Client: A tryptophan sits in a helix near the C-terminal end of my target, SsgA, a sporulation and cell division protein from Prauserella. What does the site around it need from a 65-residue minibinder?

The target is: MSVITVEYVAQARRHQQGCEVEDLGSRRVRLSYDPDDPYAVALEVFHTDAWARWVFARSLLVHVPSRGKGLGAVHVCPAPGMPRQRVSIILRTAPGVGFELVLRRAEVDAAVDRFDHVVAIGSESEYIDWETELAALGGGEA

The starting binder is: MRARLNLDVSGRGKRPGLPPVDFRDAKEYKSDVHARAMVDKLFEKLSKEYDDVVIKFFIEMVPSQ

The two are predicted to dock like this:
């Protein structure tokens, strides 16, 4: 199994409903891709002495729309103020609380290009044994 | 962390003699991303043979063993 990992230093901000956005300074960030879970990417953020891990759809990074896009705890959008140069990844950590990581768009795109070379975007389905996976469904009572 | 996909699936056969599909199941996957891909693939496969396909689902994040 060949997991590809890229590490960055990203500016971090905390969002709390009803509060000014808080600048948290720089954080070490890893973005990784495991071909055995071909639709997903993992983002890790170093805090104190441990990495916090978030798994989300690779497609969120491929076409970052102007209004942003997200599912569940992860939202990805062009960074305000520098939308062509920066990408914001916002991680919902609690109700009304978000943790924003600001990354360089070129670096995110380069990582996605590396992942694309291992499993092409749009070909992820070819890396899953659907016959086996689907056969395991429907054995329960109806 | 793993993702448990919970399903309630129904559909009406397109051809005479093909009985309706109606089942419930729960399965675990590596991630919620994979679980959602399973829903999409299941819908695609069923839509070839069934009309009025409905997949009701929810995903729970559960601890790894």
């Amino acid at each position: 199994m060949s997991v590809i990992t890229v590490e960055y230093v990203a500016q971090a901000r905390r969002h709390q409903q009803g509060c000014e956005v808080e600048d948290l300074g720089s954080r070490r960030v890893r973005l990784s891709y495991d071909p055995d879970d071909p639709y997903a990417v993992a983002l890790e953020v170093f805090h104190t002495d441990a990495w916090a891990r978030w798994v989300f759809a690779r497609s969120l990074l491929v076409h970052v729309p102007s209004r942003g896009k997200g599912l569940g705890a992860v939202h990805v959008c062009p960074a305000p103020g520098m939308p062509r140069q920066r990408v914001s990844i916002i991680l919902r950590t609690a109700p009304g609380v978000g943790f924003e990581l600001v990354l360089r768009r070129a670096e995110v795109d380069a990582a996605v290009d590396r992942f694309d070379h291992v499993v092409a975007i749009g070909s992820e389905s070819e890396y899953i044994d659907w016959e086996t996976e689907l056969a395991a469904l429907g054995g329960g009572e109806a | 962390m793993r993702a448990r996909l919970n399903l309630d699936v129904s559909g009406r056969g397109k051809r005479p003699g093909l009985p309706p599909v109606d089942f419930r199941d729960a399965k675990e996957y590596k991630s919620d991303v994979h679980a959602r891909a399973m829903v999409d693939k299941l819908f695609e496969k069923l839509s070839k043979e069934y009309d009025d396909v409905v997949i009701k689902f929810f995903i729970e994040m559960v601890p790894s063993q």

Consultant: None of these binders has been made or tested, so every structure and outcome is a prediction. Each step mutates the incumbent, the best design so far, and is compared with it.

Client: Binder L7, on the first strand, rests against target L137. Does binding get worse or better with L7I?

Consultant: Most likely neither. Isoleucine keeps that contact, so either shape seems to fit. Binder M38 gains target L134, while binder L42 loses L137. L7 stays.

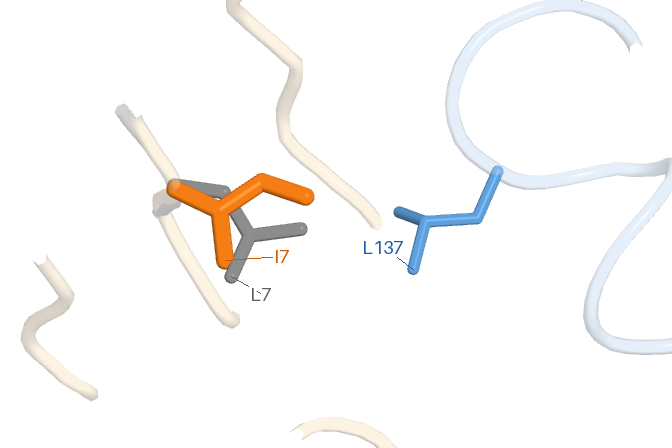
L7I beside target L137, with the old side chain gray, the new one orange and the target blue. Here and below, any dashes link polar atoms that lie close in one sampled model; the text follows the consensus of the predictions, so the two can differ.

Client: Binder K30, in a loop, touches target D37, and L42, on the first helix, meets target L134 and L137. Does K30N with L42F make a weaker binder?

Consultant: Yes, weaker in the prediction. N30 hydrogen-bonds to target D37 and touches V55, and F42 keeps both leucines. But the binder shifts, and its K27 and S31 lose their hydrogen bonds to the target. That may be the cost, though neither mutation can be blamed alone.

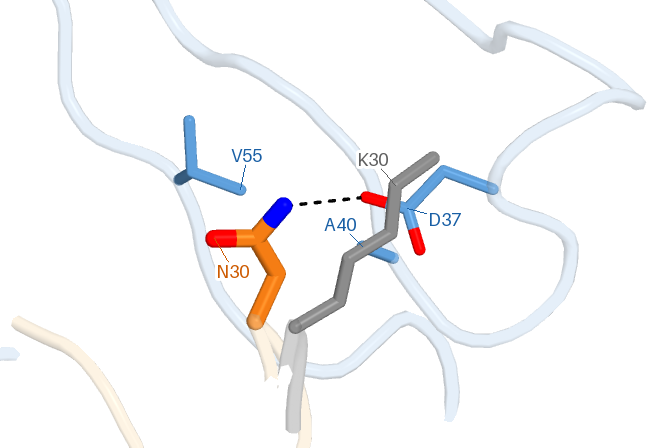
K30N near target D37, A40 and V55, with the old binder laid onto the new pose.

Client: Binder D22, on the second strand, has no steady partner, while helix residue H34 touches target I128. Does D22Y with H34N bind more tightly than the incumbent?

Consultant: No, it is predicted to bind far less tightly, with no reliable placement on the target. Losing the histidine's packing is a plausible cause, but the mutations are not separated.

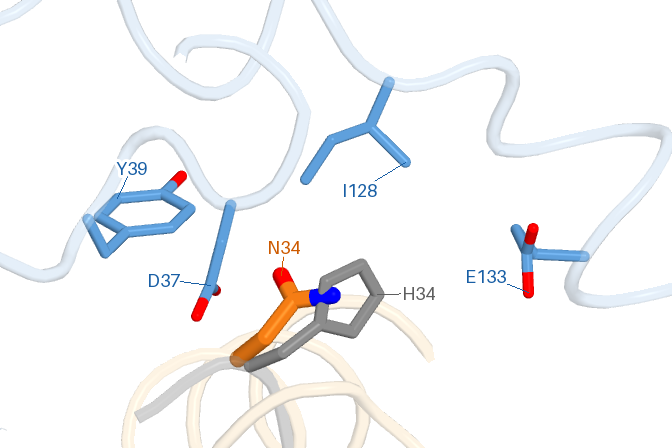
H34N with target D37, Y39, I128 and E133.

Client: Up, down or flat: how does L42R, at the position touching target L134 and L137, affect binding?

Consultant: Predicted binding goes far down, and no convincing complex forms. Two target leucines probably cannot compensate for burying arginine's charge.

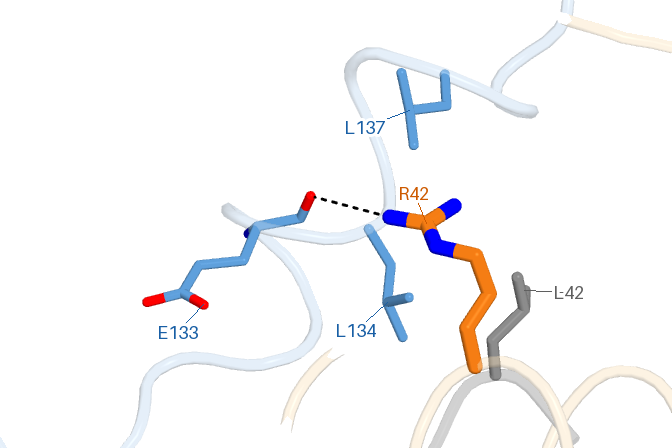
L42R with target E133, L134 and L137.

Client: Binder A37, on the helix, touches target Y39. Does A37L give better affinity?

Consultant: Yes, better predicted affinity. Leucine keeps Y39 and reaches the target's tryptophan, W130, apparently filling space that alanine leaves empty. Binder M38 and K41 also gain target L134, although binder K27 loses its hydrogen bond to the backbone of target A136. A37L is carried forward.

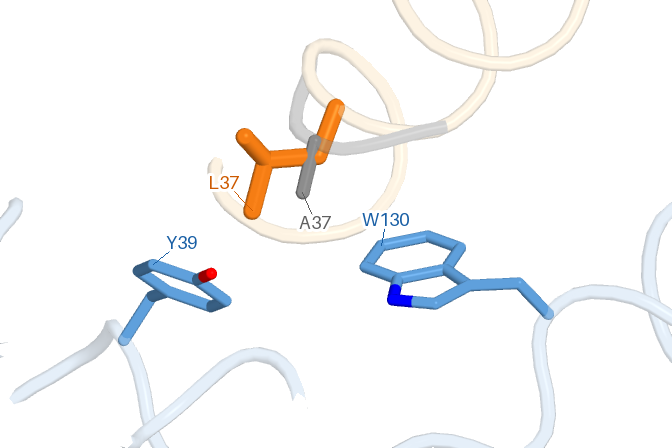
A37L with target Y39 and W130.

Client: Binder L37 now lies against target Y39 and W130. True or false: L37I binds less tightly than the incumbent.

Consultant: True, as modelled. Isoleucine touches both rings too, so the contacts do not explain it. Branching close to the backbone may suit this helix position less well.

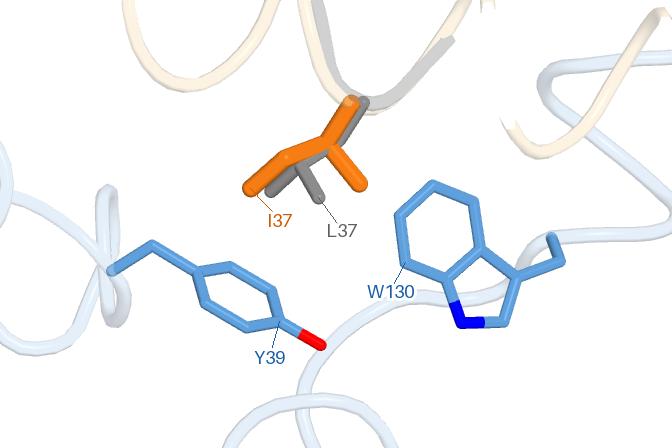
L37I with target Y39 and W130.

Client: Binder K27, on the second strand, lies along target A136 and L137. Is binding worse or better with K27I?

Consultant: Worse, the prediction says. Isoleucine keeps only L137, perhaps because it lacks lysine's reach.

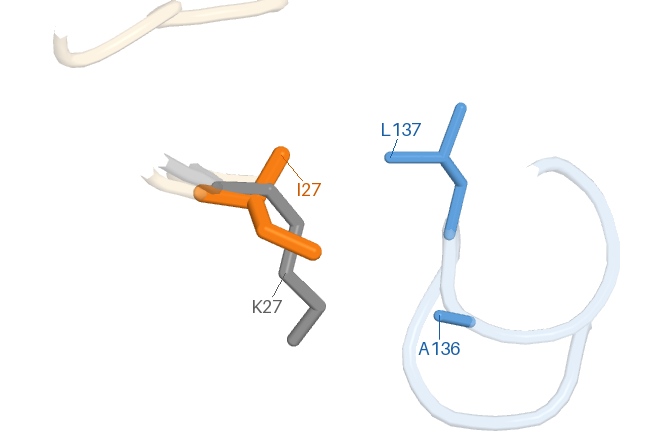
K27I with target A136 and L137.

Client: Binder K30 now forms a salt bridge with target D34 and touches D36 and D37. Binder V33, on the helix, nestles among target Y39, A40, F56 and A57. Does K30M with V33R weaken binding?

Consultant: Yes, predicted binding is far weaker, and the binder's position becomes uncertain. The pair removes a positive charge beside aspartates and puts a bulky one into a hydrophobic patch. Either could be responsible.

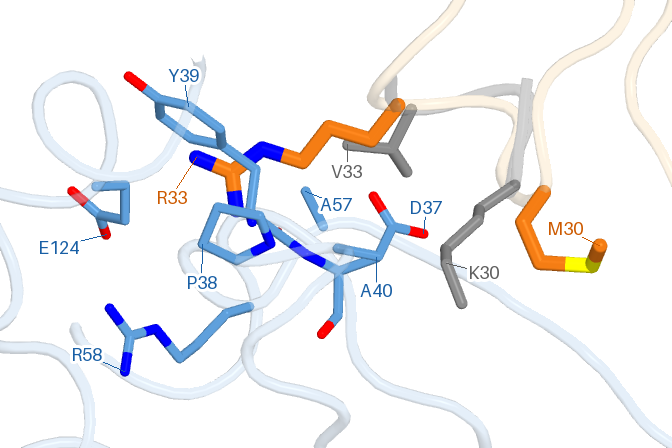
K30M and V33R laid onto the earlier pose, with target D37, P38, Y39, A40, A57, R58 and E124.

Client: Take both binder lysines, K27 against target A136 and L137, and K30 among those aspartates. Does K27Y with K30H bind more tightly?

Consultant: No, less tightly in the model. Y27 touches target L137 and hydrogen-bonds to the G138 backbone, while binder D25 loses its own bond there. H30 keeps only target D37. The lost salt bridge may contribute, as histidine is mostly neutral.

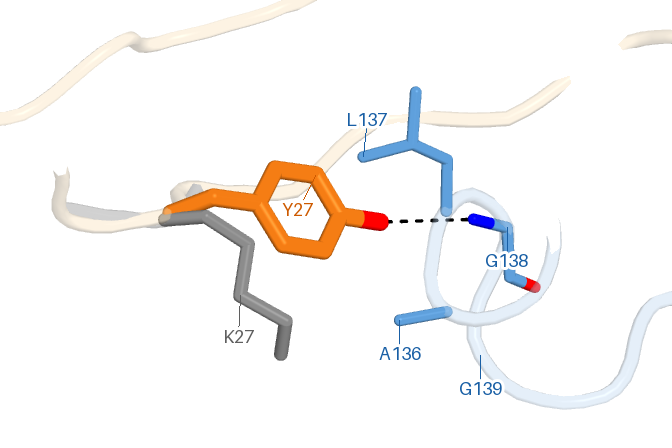
K27Y with target A136, L137, G138 and G139.

Client: Neither binder D22 nor loop residue D52 has a steady target partner. Up, down or flat for D22V with D52N?

Consultant: Up, by prediction, and both join the incumbent. Neither new residue makes a steady contact, so the interface offers no explanation. Valine suits strands, and shedding negative charge might help near an acidic site, but neither mutation earns the credit alone.

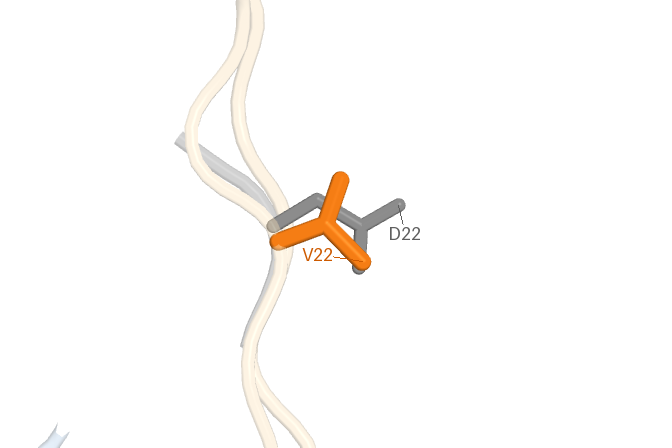
D22V, with no target residue close enough to draw.

Client: In this incumbent, helix residue R36 has no lasting target contact. Does R36K give better affinity?

Consultant: No, about equal computed affinity. Lysine keeps the charge and likewise finds no partner. R36 stays.

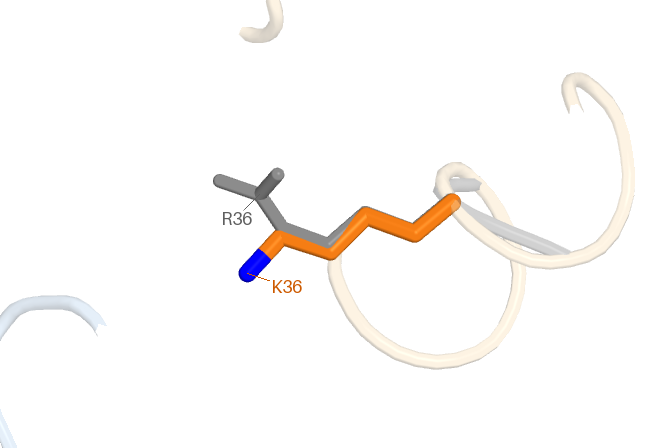
R36K, with no target residue near enough to show.

Client: Binder L37 meets target Y39 and W130, and binder L42 meets target L134 and L137. True or false: L37F with L42M binds less tightly.

Consultant: True, and the predicted loss is large. M42 keeps both leucines and binder D25 gains target L137, but F37 loses W130. The ring may fit poorly there, though methionine could share the blame.

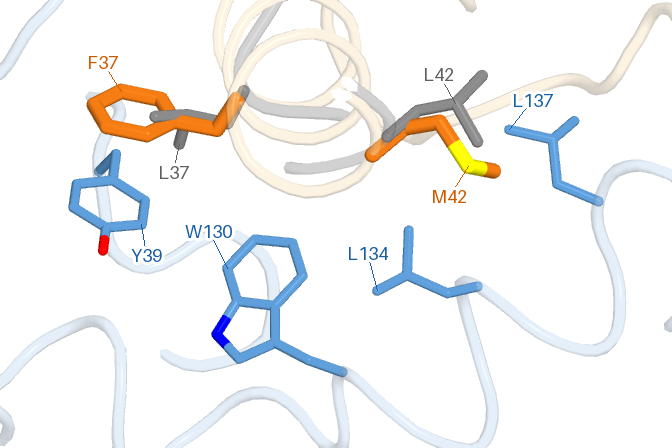
L42M and L37F with target Y39, W130, L134 and L137.

Client: Binder loop residue L18 has no steady contact, and Y29, on the second strand, grazes target E133 and L137. Is binding worse or better with L18M and Y29F?

Consultant: Worse, going by the prediction. F29 brushes only E133. Such faint contacts do not really explain the loss.

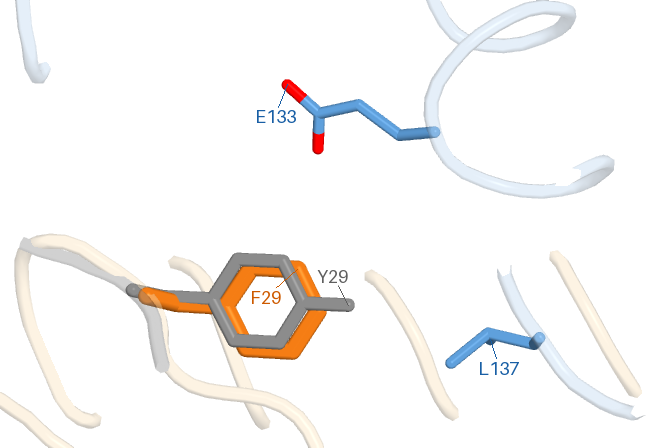
Y29F with target E133 and L137.

Client: Binder K27 touches target A136 and L137, and loop residue S31 hydrogen-bonds to target D37. Does K27M with S31V make a weaker binder?

Consultant: Yes, far weaker as predicted, with no dependable bound arrangement. Valine lacks the hydroxyl that bonds to the aspartate, a likely cost, although losing the lysine may matter too.

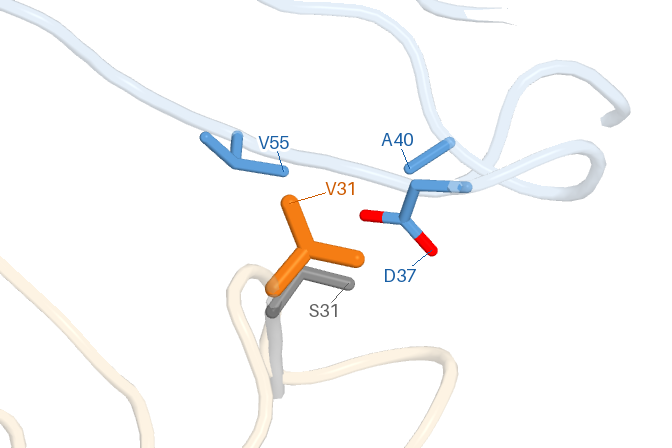
S31V laid onto the earlier pose, with target D37, A40 and V55.

Client: Binder D51 sits in a loop without a steady partner. Does D51N bind more tightly than the incumbent?

Consultant: No, it is expected to bind about as tightly. Asparagine finds no partner either, so removing a negative charge evidently does not always help. D51 stays.

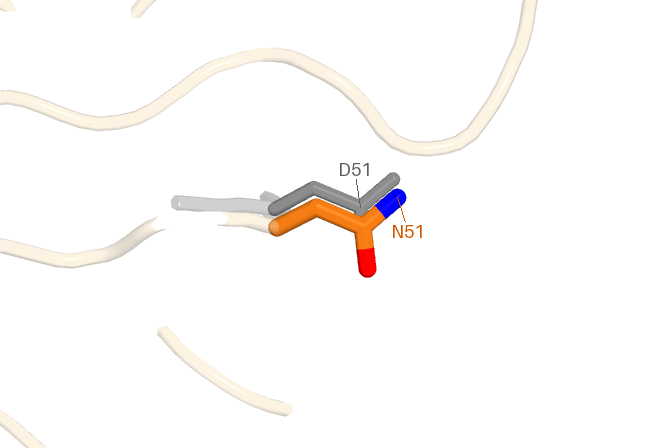
D51N, with no target residue close enough to draw.

Client: Binder L37 still touches target Y39 and W130. Up, down or flat for L37I on this incumbent?

Consultant: Down, in the prediction, as before. Both contacts persist, again suggesting that shape matters beyond being hydrophobic.

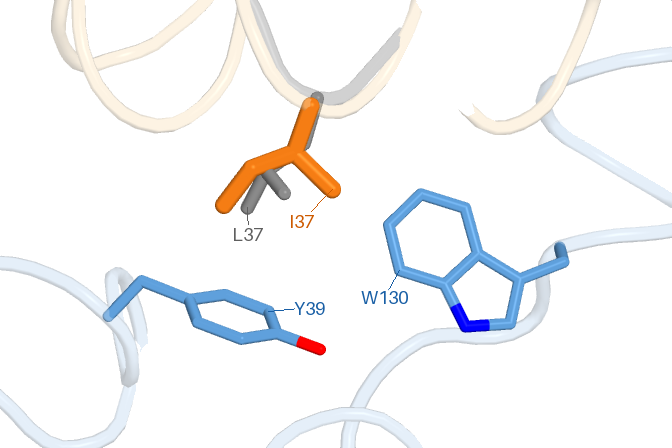
L37I beside target Y39 and W130.

Client: Binder F43, on the helix, makes no steady target contact. Does F43R give better affinity?

Consultant: Yes, better predicted affinity, and the mutation is kept. Arginine makes no steady contact either, so the cause is unclear. It might suit the solvent better, or complement the acidic site from a distance.

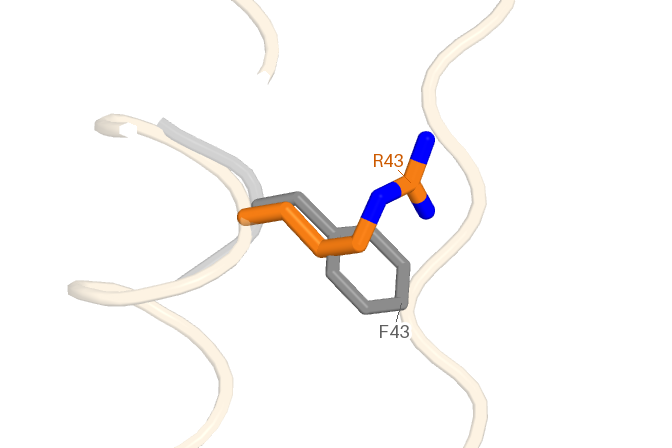
F43R, with no target residue near enough to show.

Client: Which design comes out best overall?

Consultant: The one carrying D22V, A37L, F43R and D52N. Its predicted binding is far better than the starting binder's, and its interface is modelled with confidence.

Its sequence is: MRARLNLDVSGRGKRPGLPPVVFRDAKEYKSDVHARLMVDKLREKLSKEYDNVVIKFFIEMVPSQ

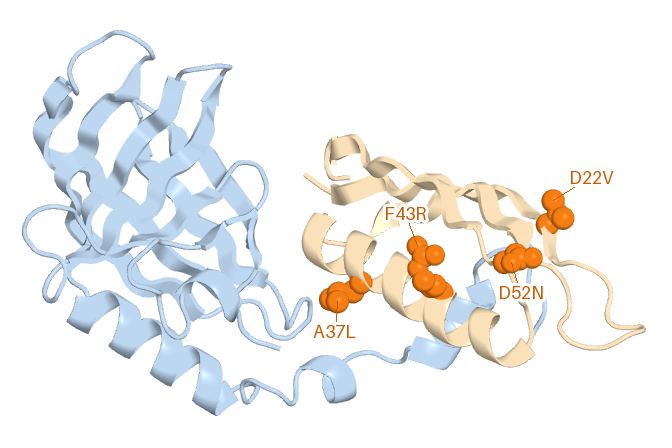
The final complex, with the target pale blue, the binder pale orange and the mutated side chains as orange spheres.

Client: So what does this target want from a binder?

Consultant: The predictions favor a helix with a well-fitted hydrophobic face. Binder V33 sits against target Y39, A40 and F56, and binder L37 spans target Y39 and W130. Binder M38 and L42 cover target L134 and L137, flanked by binder K41 and K45. Position 37 prefers leucine to alanine or isoleucine. From the strands, binder L7, F23 and K27 close around target L137, with isoleucine tolerated at 7 but disfavored at 27.

Around that core, the favored design has polar partners: binder K30 for target D34, S31 for target D37, H34 for target E133, and D25 for the backbone of target G138. Away from the interface, the predictions favor F43R and the pair D22V and D52N, which all make the binder less negative, although D51N brings no gain.

They argue against arginine at binder position 42. They also caution against phenylalanine at 37 and against replacing K30, S31, V33 or H34, though that evidence comes only from paired mutations.